Side-chain changes in a nanobody against a bacterial spore coat protein

The target is a bacterial spore coat protein: MSERAKVVAVVQARMSSERLPGKVLMPLAGRPALWHIIERLKRVSQIDEIIIATSDRTDDDPIEALVSWLNTPGVRLFRGSRDDVLSRFYLALAQTEAEVVVRITGDTPLICVEHLERMLTHLLQSDAIGVDGHFARTGLTLGFGSEAYRVSALVDAHLLAMRPEEREHVTLFIKERPRVYPVEYLKPDPALCSEFRLTMDYPEDYALLREIYDALYRPGDIVDCRRVLEWLHRRPDLVERNAHCLQRSAR

The starting nanobody is: EVQLVESGGGLVQAGGSLRLSCAASGFMVPFFSMGWYRQAPGKQRVVVASISYSGSTDYANSVKGRFTISRDNAKNTVYLQMNSLKPEDTAVYYCARIMKIEGKGYISWGQGTQVTVSS

Modelled complex:
């Protein structure tokens, strides 16, 4: 039996944010949002390594400080282009034997471990080039989603993508070419679906996420996505706080 | 919410010592640059000491060798040890969190603590 494909999660993170400067380091239950993302990814049994991919600009030095503070086996830093995020992913992975990359953004402190494990199981057992779990095509709660691709498709994107938006949005080149790169949109468990906005881009998003983490987070564990949704269905007062916020499409 | 609460100010004789404390909440101190500023009556608020997220320190020339900035990451607290105090050190002392992103500065201030040095 051959060894299973090596899976690397790459977390893109920057201090800059149009509406919430420094968001990746803003605390939820006493720990940075990025710390929670890392702790949640550590619970995904198929992930062999986590790379925090940030820019080489001094603005992002605090992210390096966090990764050094963690001093955790299997979690490391890569610094590269601020704006060419696709190259940052490519170069981070070039030093690995990864066959599958999980793309994680720095604004998902409630990323769904359960659904990501299902996505990776499916990808590793099929001929699919990628699996996408984002809200737009699957209905999975906004903020729970991620995406995974065979590294060969990301290499193609790096070599061929010429448009700035394809360089910025990493997987856009791949998703725009479904005949060449078949990407599957894995249907989530209905219990993980909602209309709640649980991503972190607006100050109102942070306020909601802070309430969730203050209520449900316990040290040594991660917040359970099913429990979040059950709790929020009983708290329309909290859900309304960010209901007017608009999600930008990244395609 | 970001909060910075200074303490340890008071009245002291020239040549004496004080230790100021800044208890931070709503963020983690080790990931930011922190500073102590002071404002004498009728004057601008000026930096006295700073400590970067890497631990590097910097001091105003008027306090070098007399003041020491430090932090206790476990307590989320920043300190200013002030020795050999002079009447000219009399001011309100402010703790600050300093963040610079794309050339734009973001400073969060505490309420300040009064230090008075009598001759």
């Amino acid at each position: 039996m051959s060894e299973r494909a090596k899976v690397v999660a790459v977390v893109q993170a920057r201090m800059s944010s149009e509406r919430l400067p420094g968001k990746v380091l803003m605390p939820l239950a006493g720990r940075p949002a990025l710390w929670h993302i890392i702790e949640r990814l550590k619970r995904v049994s198929q992930i062999d390594e986590i790379i925090i991919a940030t820019s080489d600009r001094t603005d992002d030095d605090p992210i390096e400080a966090l990764v050094s503070w963690l001093n955790t086996p299997g979690v490391r830093l890569f610094r590269g282009s601020r704006d060419d995020v696709l190259s940052r992913f490519y170069l981070a992975l070039a030093q690995t034997e990864a066959e599958v990359v999980v793309r994680i953004t720095g604004d998902t402190p409630l990323i769904c471990v359960e659904h990501l494990e299902r996505m990776l199981t499916h990808l590793l057992q099929s001929d699919a080039i990628g699996v996408d779990g984002h809200f737009a095509r699957t209905g999975l709660t906004l903020g729970f989603g991620s995406e995974a691709y065979r590294v060969s498709a990301l290499v193609d994107a790096h070599l061929l993508a010429m448009r700035p938006e394809e360089r910025e949005h990493v997987t856009l080149f791949i998703k725009e070419r479904p005949r060449v790169y078949p990407v599957e949109y894995l249907k989530p468990d209905p219990a993980l679906c909602s209309e709640f906005r649980l991503t972190m881009d607006y100050p109102e998003d942070y306020a909601l996420l802070r309430e969730i983490y203050d209520a449900l987070y316990r040290p040594g564990d991660i917040v359970d996505c099913r429990r979040v949704l059950e709790w929020l269905h009983r708290r329309p007062d909290l859900v309304e706080r960010n209901a007017h916020c608009l999600q930008r499409s990244a395609r | 919410e970001v909060q910075l609460v200074e303490s340890g100010g008071g009245l002291v004789q020239a040549g004496g010592s004080l230790r100021l404390s800044c208890a931070a909440s709503g963020f983690m101190v080790p990931f930011f640059s922190m500073g102590w500023y002071r404002q004498a009556p009728g004057k601008q608020r000026v930096v006295v000491a700073s400590i970067s997220y890497s631990g590097s320190t910097d001091y105003a020339n008027s306090v070098k060798g007399r003041f020491t900035i430090s932090r206790d990451n476990a307590k989320n607290t920043v300190y200013l040890q002030m020795n050999s105090l002079k009447p000219e050190d009399t001011a309100v002392y402010y703790c600050a969190r300093i963040m610079k992103i794309e050339g734009k500065g973001y400073i969060s201030w505490g309420q300040g603590t009064q230090v008075t040095v009598s001759s």

Numbering runs sequentially along each chain, without an antibody scheme. The target site combines nonpolar residues in helices (Leu25, Pro62, Ala65, Leu66, Trp69) and loops (Met15, Pro21, Pro27, Pro32) with the polar Ser16, Asp59, Asp61 and Arg82. The binder meets it with three loops: CDR1 supplies Met28, Phe31 and Phe32; CDR2 supplies Tyr53, initially hydrogen-bonded to target Asp61; and CDR3 supplies Ile101, Glu102 and Tyr106.

All structures and effects on binding here are computed, presumably sensible estimates rather than measurements. Each step changes the working design, the best binder so far, and is compared with it.

1. Binder Ile101 rests against target Met15, Ser16 and Pro21. What does Ile101Val do? Prediction: The variant ranks lower, and Ile101 stays. It cannot be placed reliably on the target, so its contacts are unknown. The missing carbon may help fill this patch.

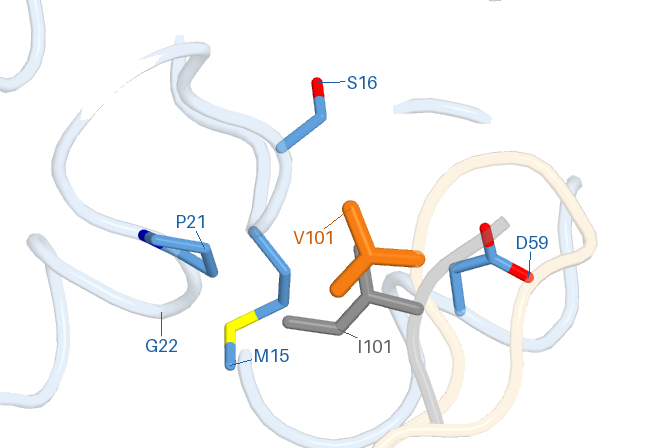
Ile101Val near target Met15, Ser16 and Pro21, with the old side chain gray, the new one orange and target residues blue. Throughout, dashed lines are the polar contacts of just the one model drawn; the text counts only contacts that most of the models share.

2. Binder Glu102 touches target Ser16, makes a backbone hydrogen bond to Asp59 and forms a salt bridge with Arg82. How does Glu102Ser fare? Prediction: It is a far poorer predicted binder and is set aside. No dependable pose emerges. Short, neutral serine cannot form the salt bridge, which probably matters.

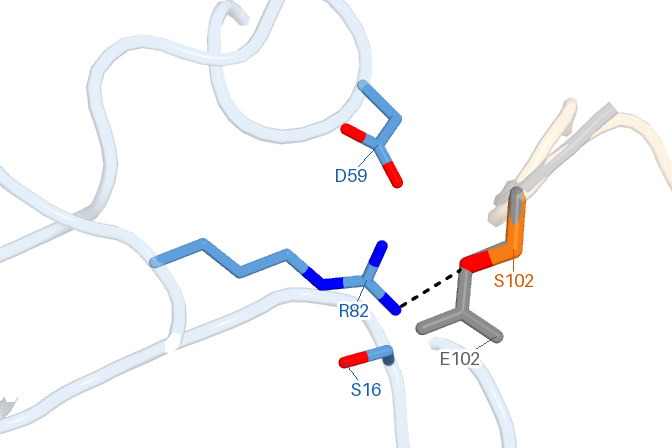
Glu102Ser beside target Ser16, Asp59 and Arg82.

3. What about Glu102Asn, which offers an amide to the same target Ser16, Asp59 and Arg82? Prediction: This also ranks far worse, so Glu102 remains. Its placement is uncertain, but the result suggests that polarity cannot stand in for negative charge.

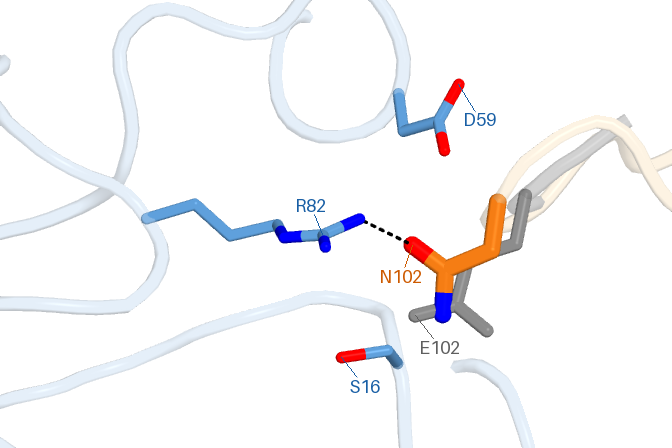
Glu102Asn beside target Ser16, Asp59 and Arg82.

4. Binder Phe31 lies against target Pro32, Ala65, Leu66 and Trp69. What follows from Phe31Leu? Prediction: The variant ranks higher and becomes the working design. Leu31 keeps target Ala65 and Leu66, gives up Pro32 and Trp69, and reaches Leu25. A branched side chain may fit these helical residues more comfortably than a flat ring.

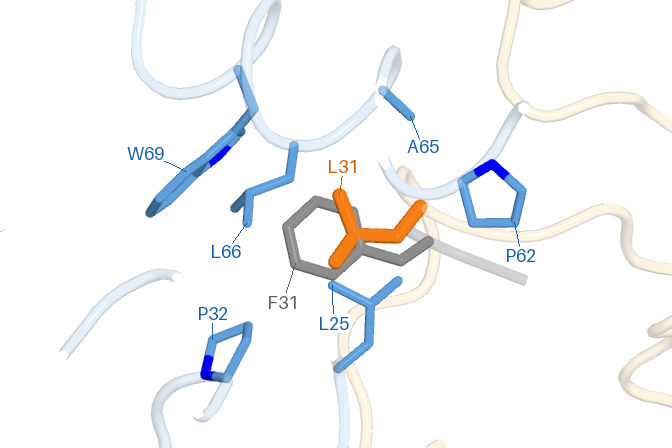
Phe31Leu among target Leu25, Pro32, Ala65, Leu66 and Trp69.

5. Binder Tyr53 now leans on target Asp61 and Ala65. Where does Tyr53Ile rank? Prediction: It ranks better and is carried forward. Ile53 still meets target Asp61 but trades Ala65 for Pro62, whose nonpolar ring plausibly suits a compact hydrocarbon neighbor.

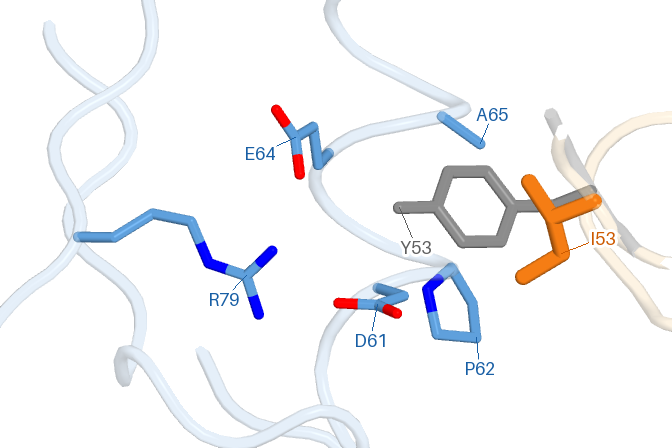
Tyr53Ile near target Asp61, Pro62 and Ala65.

6. Binder Tyr106 sits against target Pro21. What happens when Tyr106Phe removes its hydroxyl? Prediction: The ranking is about the same, and Tyr106 stays. Phenylalanine meets the same proline, suggesting that the ring provides the contact.

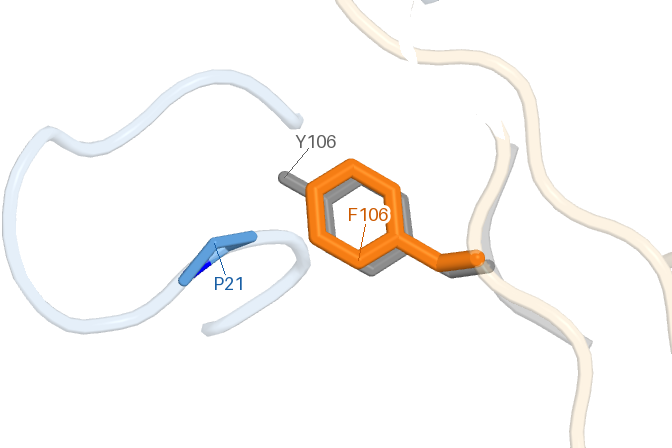
Tyr106Phe beside target Pro21.

7. Binder Phe32 contacts target Leu25. How does Phe32Met compare? Prediction: It is expected to be a weaker binder and is not kept. Met32 still touches target Leu25, so the contacts alone do not explain this. A rigid ring may cover the leucine better than a flexible chain.

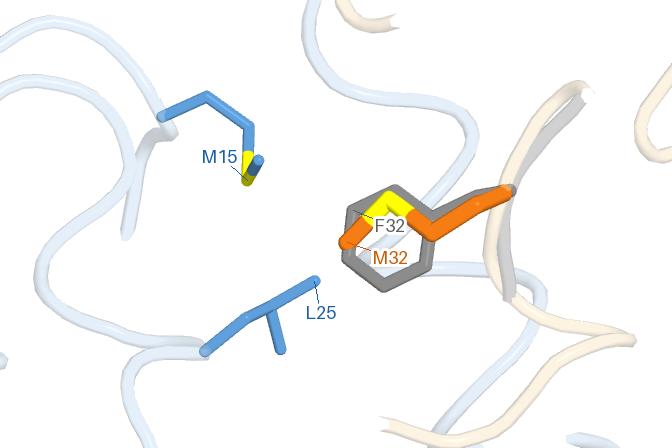
Phe32Met near target Met15 and Leu25.

8. With binder Phe32 on target Leu25, and binder Ile101 on target Met15, Ser16 and Pro21, what comes of Phe32Met + Ile101Ser? Prediction: The pair ranks far lower and is dropped. There is no trustworthy pose to inspect. Phe32Met alone costs less, so losing nonpolar bulk at 101 probably adds to the penalty.

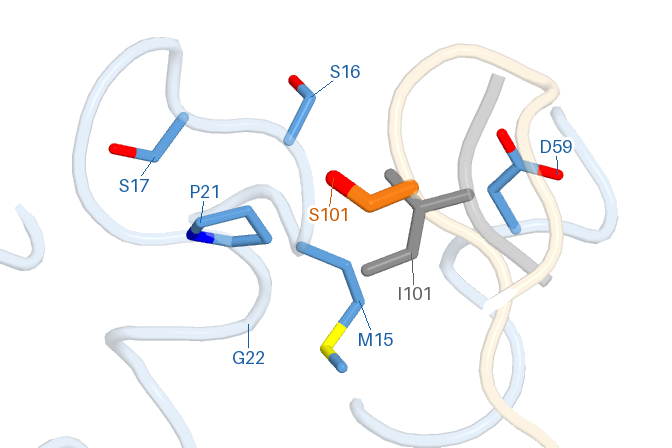
Ile101Ser near target Met15, Ser16 and Pro21.

9. Binder Ile53 meets target Asp61 and Pro62. What if Ile53Phe puts a ring here? Prediction: The result is a poorer predicted binder, so Ile53 stays. Phe53 touches target Asp61 and Ala65, as tyrosine does. Both aromatics miss Pro62 and rank below isoleucine, which points to shape as the likely issue.

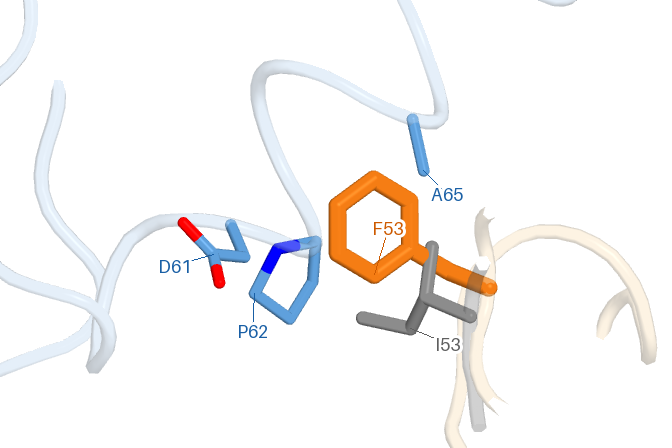
Ile53Phe near target Asp61, Pro62 and Ala65.

10. How is Ile101Arg received where the binder's isoleucine touches target Met15, Ser16 and Pro21? Prediction: It ranks far worse, leaving the working design unchanged. The variant has no reliable placement. A long, charged side chain presumably suits this largely nonpolar patch poorly.

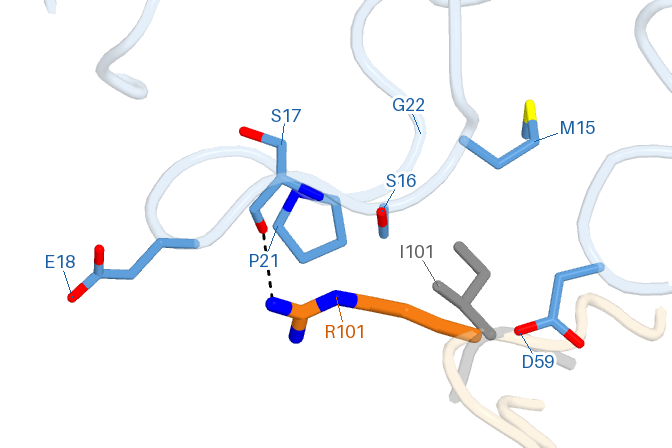
Ile101Arg near target Met15, Ser16, Glu18 and Pro21.

11. What does Phe32Tyr + Ile101Arg do, changing both the ring on target Leu25 and the isoleucine on target Met15, Ser16 and Pro21? Prediction: A much weaker binder is expected, and neither change is kept. The pose is again uncertain. Arginine alone already ranks far lower, so the tyrosine cannot be judged.

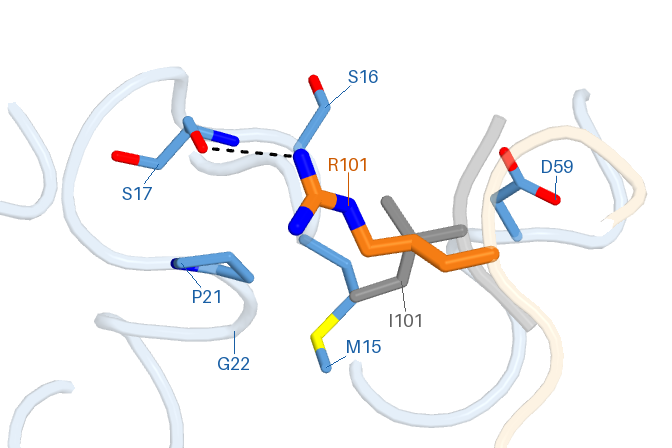
Ile101Arg beside target Met15, Ser16 and Pro21.

12. Binder Met99, in CDR3, only grazes target Met15 and Pro21. What is the effect of Met99Leu? Prediction: The two designs rank about level, and Met99 remains. Leu99 settles more fully against target Met15, but closer contact brings no clear advantage.

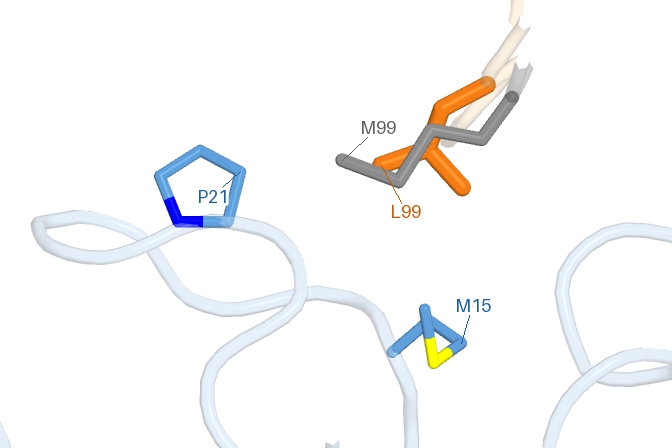
Met99Leu near target Met15 and Pro21.

13. Binder Ile101 covers target Met15, Ser16 and Pro21, while its neighbor Glu102 engages target Ser16, Asp59 and Arg82. How does Ile101Val + Glu102Ile fare? Prediction: It ranks far lower and is set aside. Val101 keeps target Met15 and Ser16 but loses Pro21. Ile102 retains target Ser16 and the backbone bond to Asp59, without the Arg82 salt bridge. Both losses may contribute, and new packing of binder Met99 against target Met15 does not compensate.

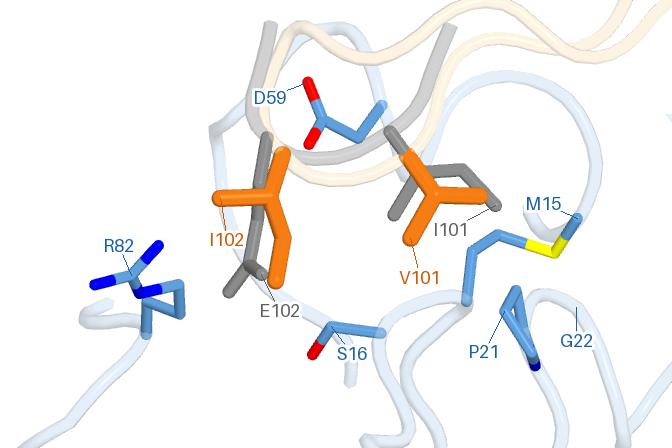
Ile101Val + Glu102Ile among target Met15, Ser16, Pro21, Asp59 and Arg82.

14. Binder Met28 lies against target Pro32 and Trp69. What happens with Met28Arg? Prediction: This is a far poorer predicted binder and is not adopted. Its position on the target is unresolved. Burying a charge against these nonpolar rings is probably costly.

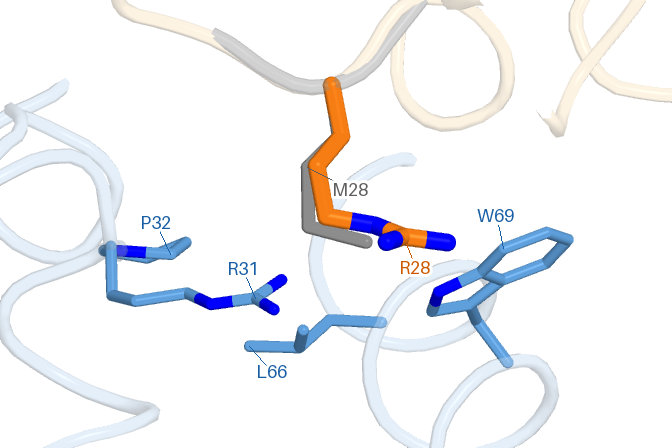
Met28Arg, overlaid on the working design's pose, near target Arg31, Pro32, Leu66 and Trp69.

15. Binder Lys100, in CDR3, just brushes target Asp59. Where does Lys100Thr land? Prediction: It ranks worse, so Lys100 stays. Threonine's contact with target Asp59 is equally faint, leaving the result unexplained by contacts. Longer-range charge attraction or loop shape might be involved.

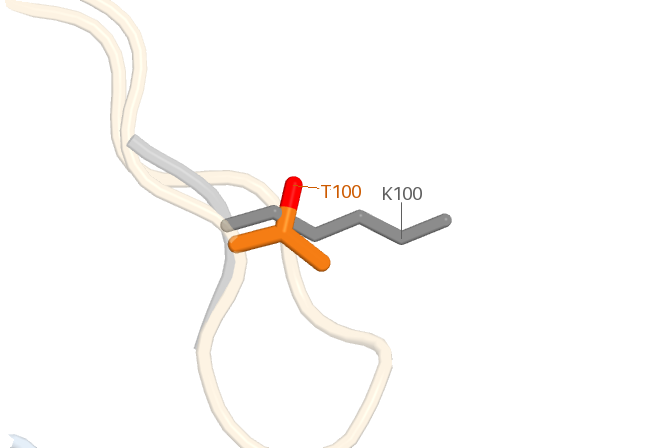
Lys100Thr, with no target residue close enough to be drawn.

16. What does Glu102Asp do to the binder's contact with target Ser16, Asp59 and Arg82? Prediction: The ranking is essentially unchanged, and Glu102 is retained. Asp102 keeps the backbone bond and the salt bridge, though it loses target Ser16 and brings its charge near the similarly negative Asp59. Alongside the neutral replacements, this suggests that charge matters more than length.

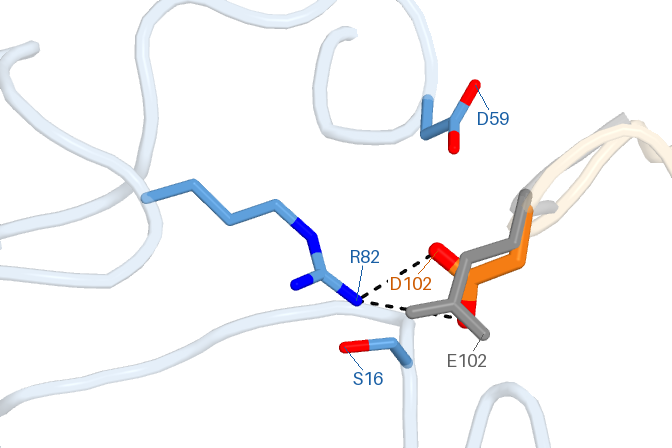
Glu102Asp beside target Ser16, Asp59 and Arg82.

17. In CDR1, binder Gly26 scarcely reaches target Pro27, and binder Met28 rests on target Pro32 and Trp69. What comes of Gly26Pro + Met28Leu? Prediction: The pair gives a better predicted binder, which becomes the working design. Pro26 packs against target Pro27, Leu28 keeps methionine's partners, and binder Leu31 renews its contact with target Leu25. Proline may add nonpolar surface and stiffen the loop, and leucine may fit more snugly, but neither change is tested alone.

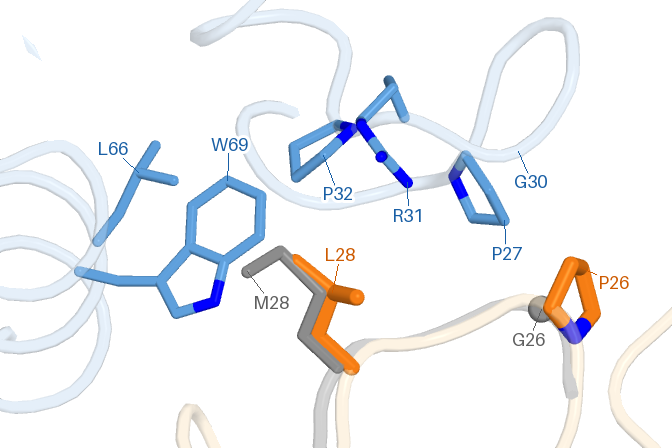
Gly26Pro + Met28Leu near target Pro27, Pro32, Leu66 and Trp69.

The best design overall carries Gly26Pro + Met28Leu + Phe31Leu + Tyr53Ile. It ranks far higher than the start, and its interface is predicted with confidence.

Its sequence is: EVQLVESGGGLVQAGGSLRLSCAASPFLVPLFSMGWYRQAPGKQRVVVASISISGSTDYANSVKGRFTISRDNAKNTVYLQMNSLKPEDTAVYYCARIMKIEGKGYISWGQGTQVTVSS

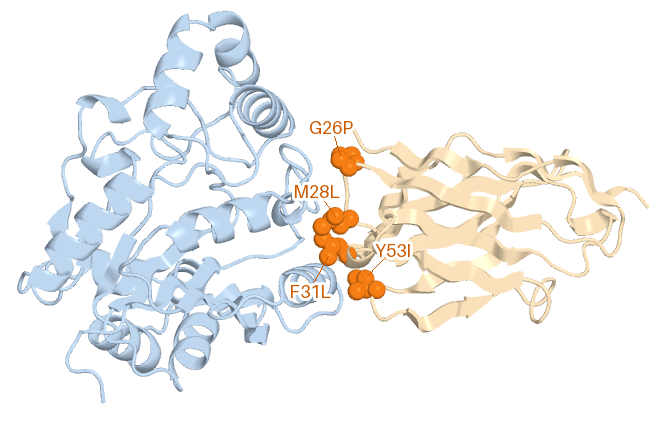
The whole final complex, with the target pale blue, the binder pale orange and side chains that differ from the start as orange spheres.

What, then, does this target want from a binder? In CDR1, the predictions favor a nonpolar surface: Leu31 against target Leu25, Ala65 and Leu66, and Phe32 against target Leu25. Binder Pro26 and Leu28, supported only as a pair, cover target Pro27, Pro32 and Trp69. In CDR2, branched Ile53 is preferred to an aromatic ring beside target Asp61 and Pro62.

In CDR3, the predictions favor isoleucine at 101 against target Met15, Ser16 and Pro21, and either acid at 102 to pair with target Arg82. Tyrosine or phenylalanine serves at binder position 106, methionine or leucine serves at 99, and lysine is preferred to threonine at 100. They argue against arginine at 28 or 101, a smaller residue at 101, methionine at 32 and a neutral side chain at 102.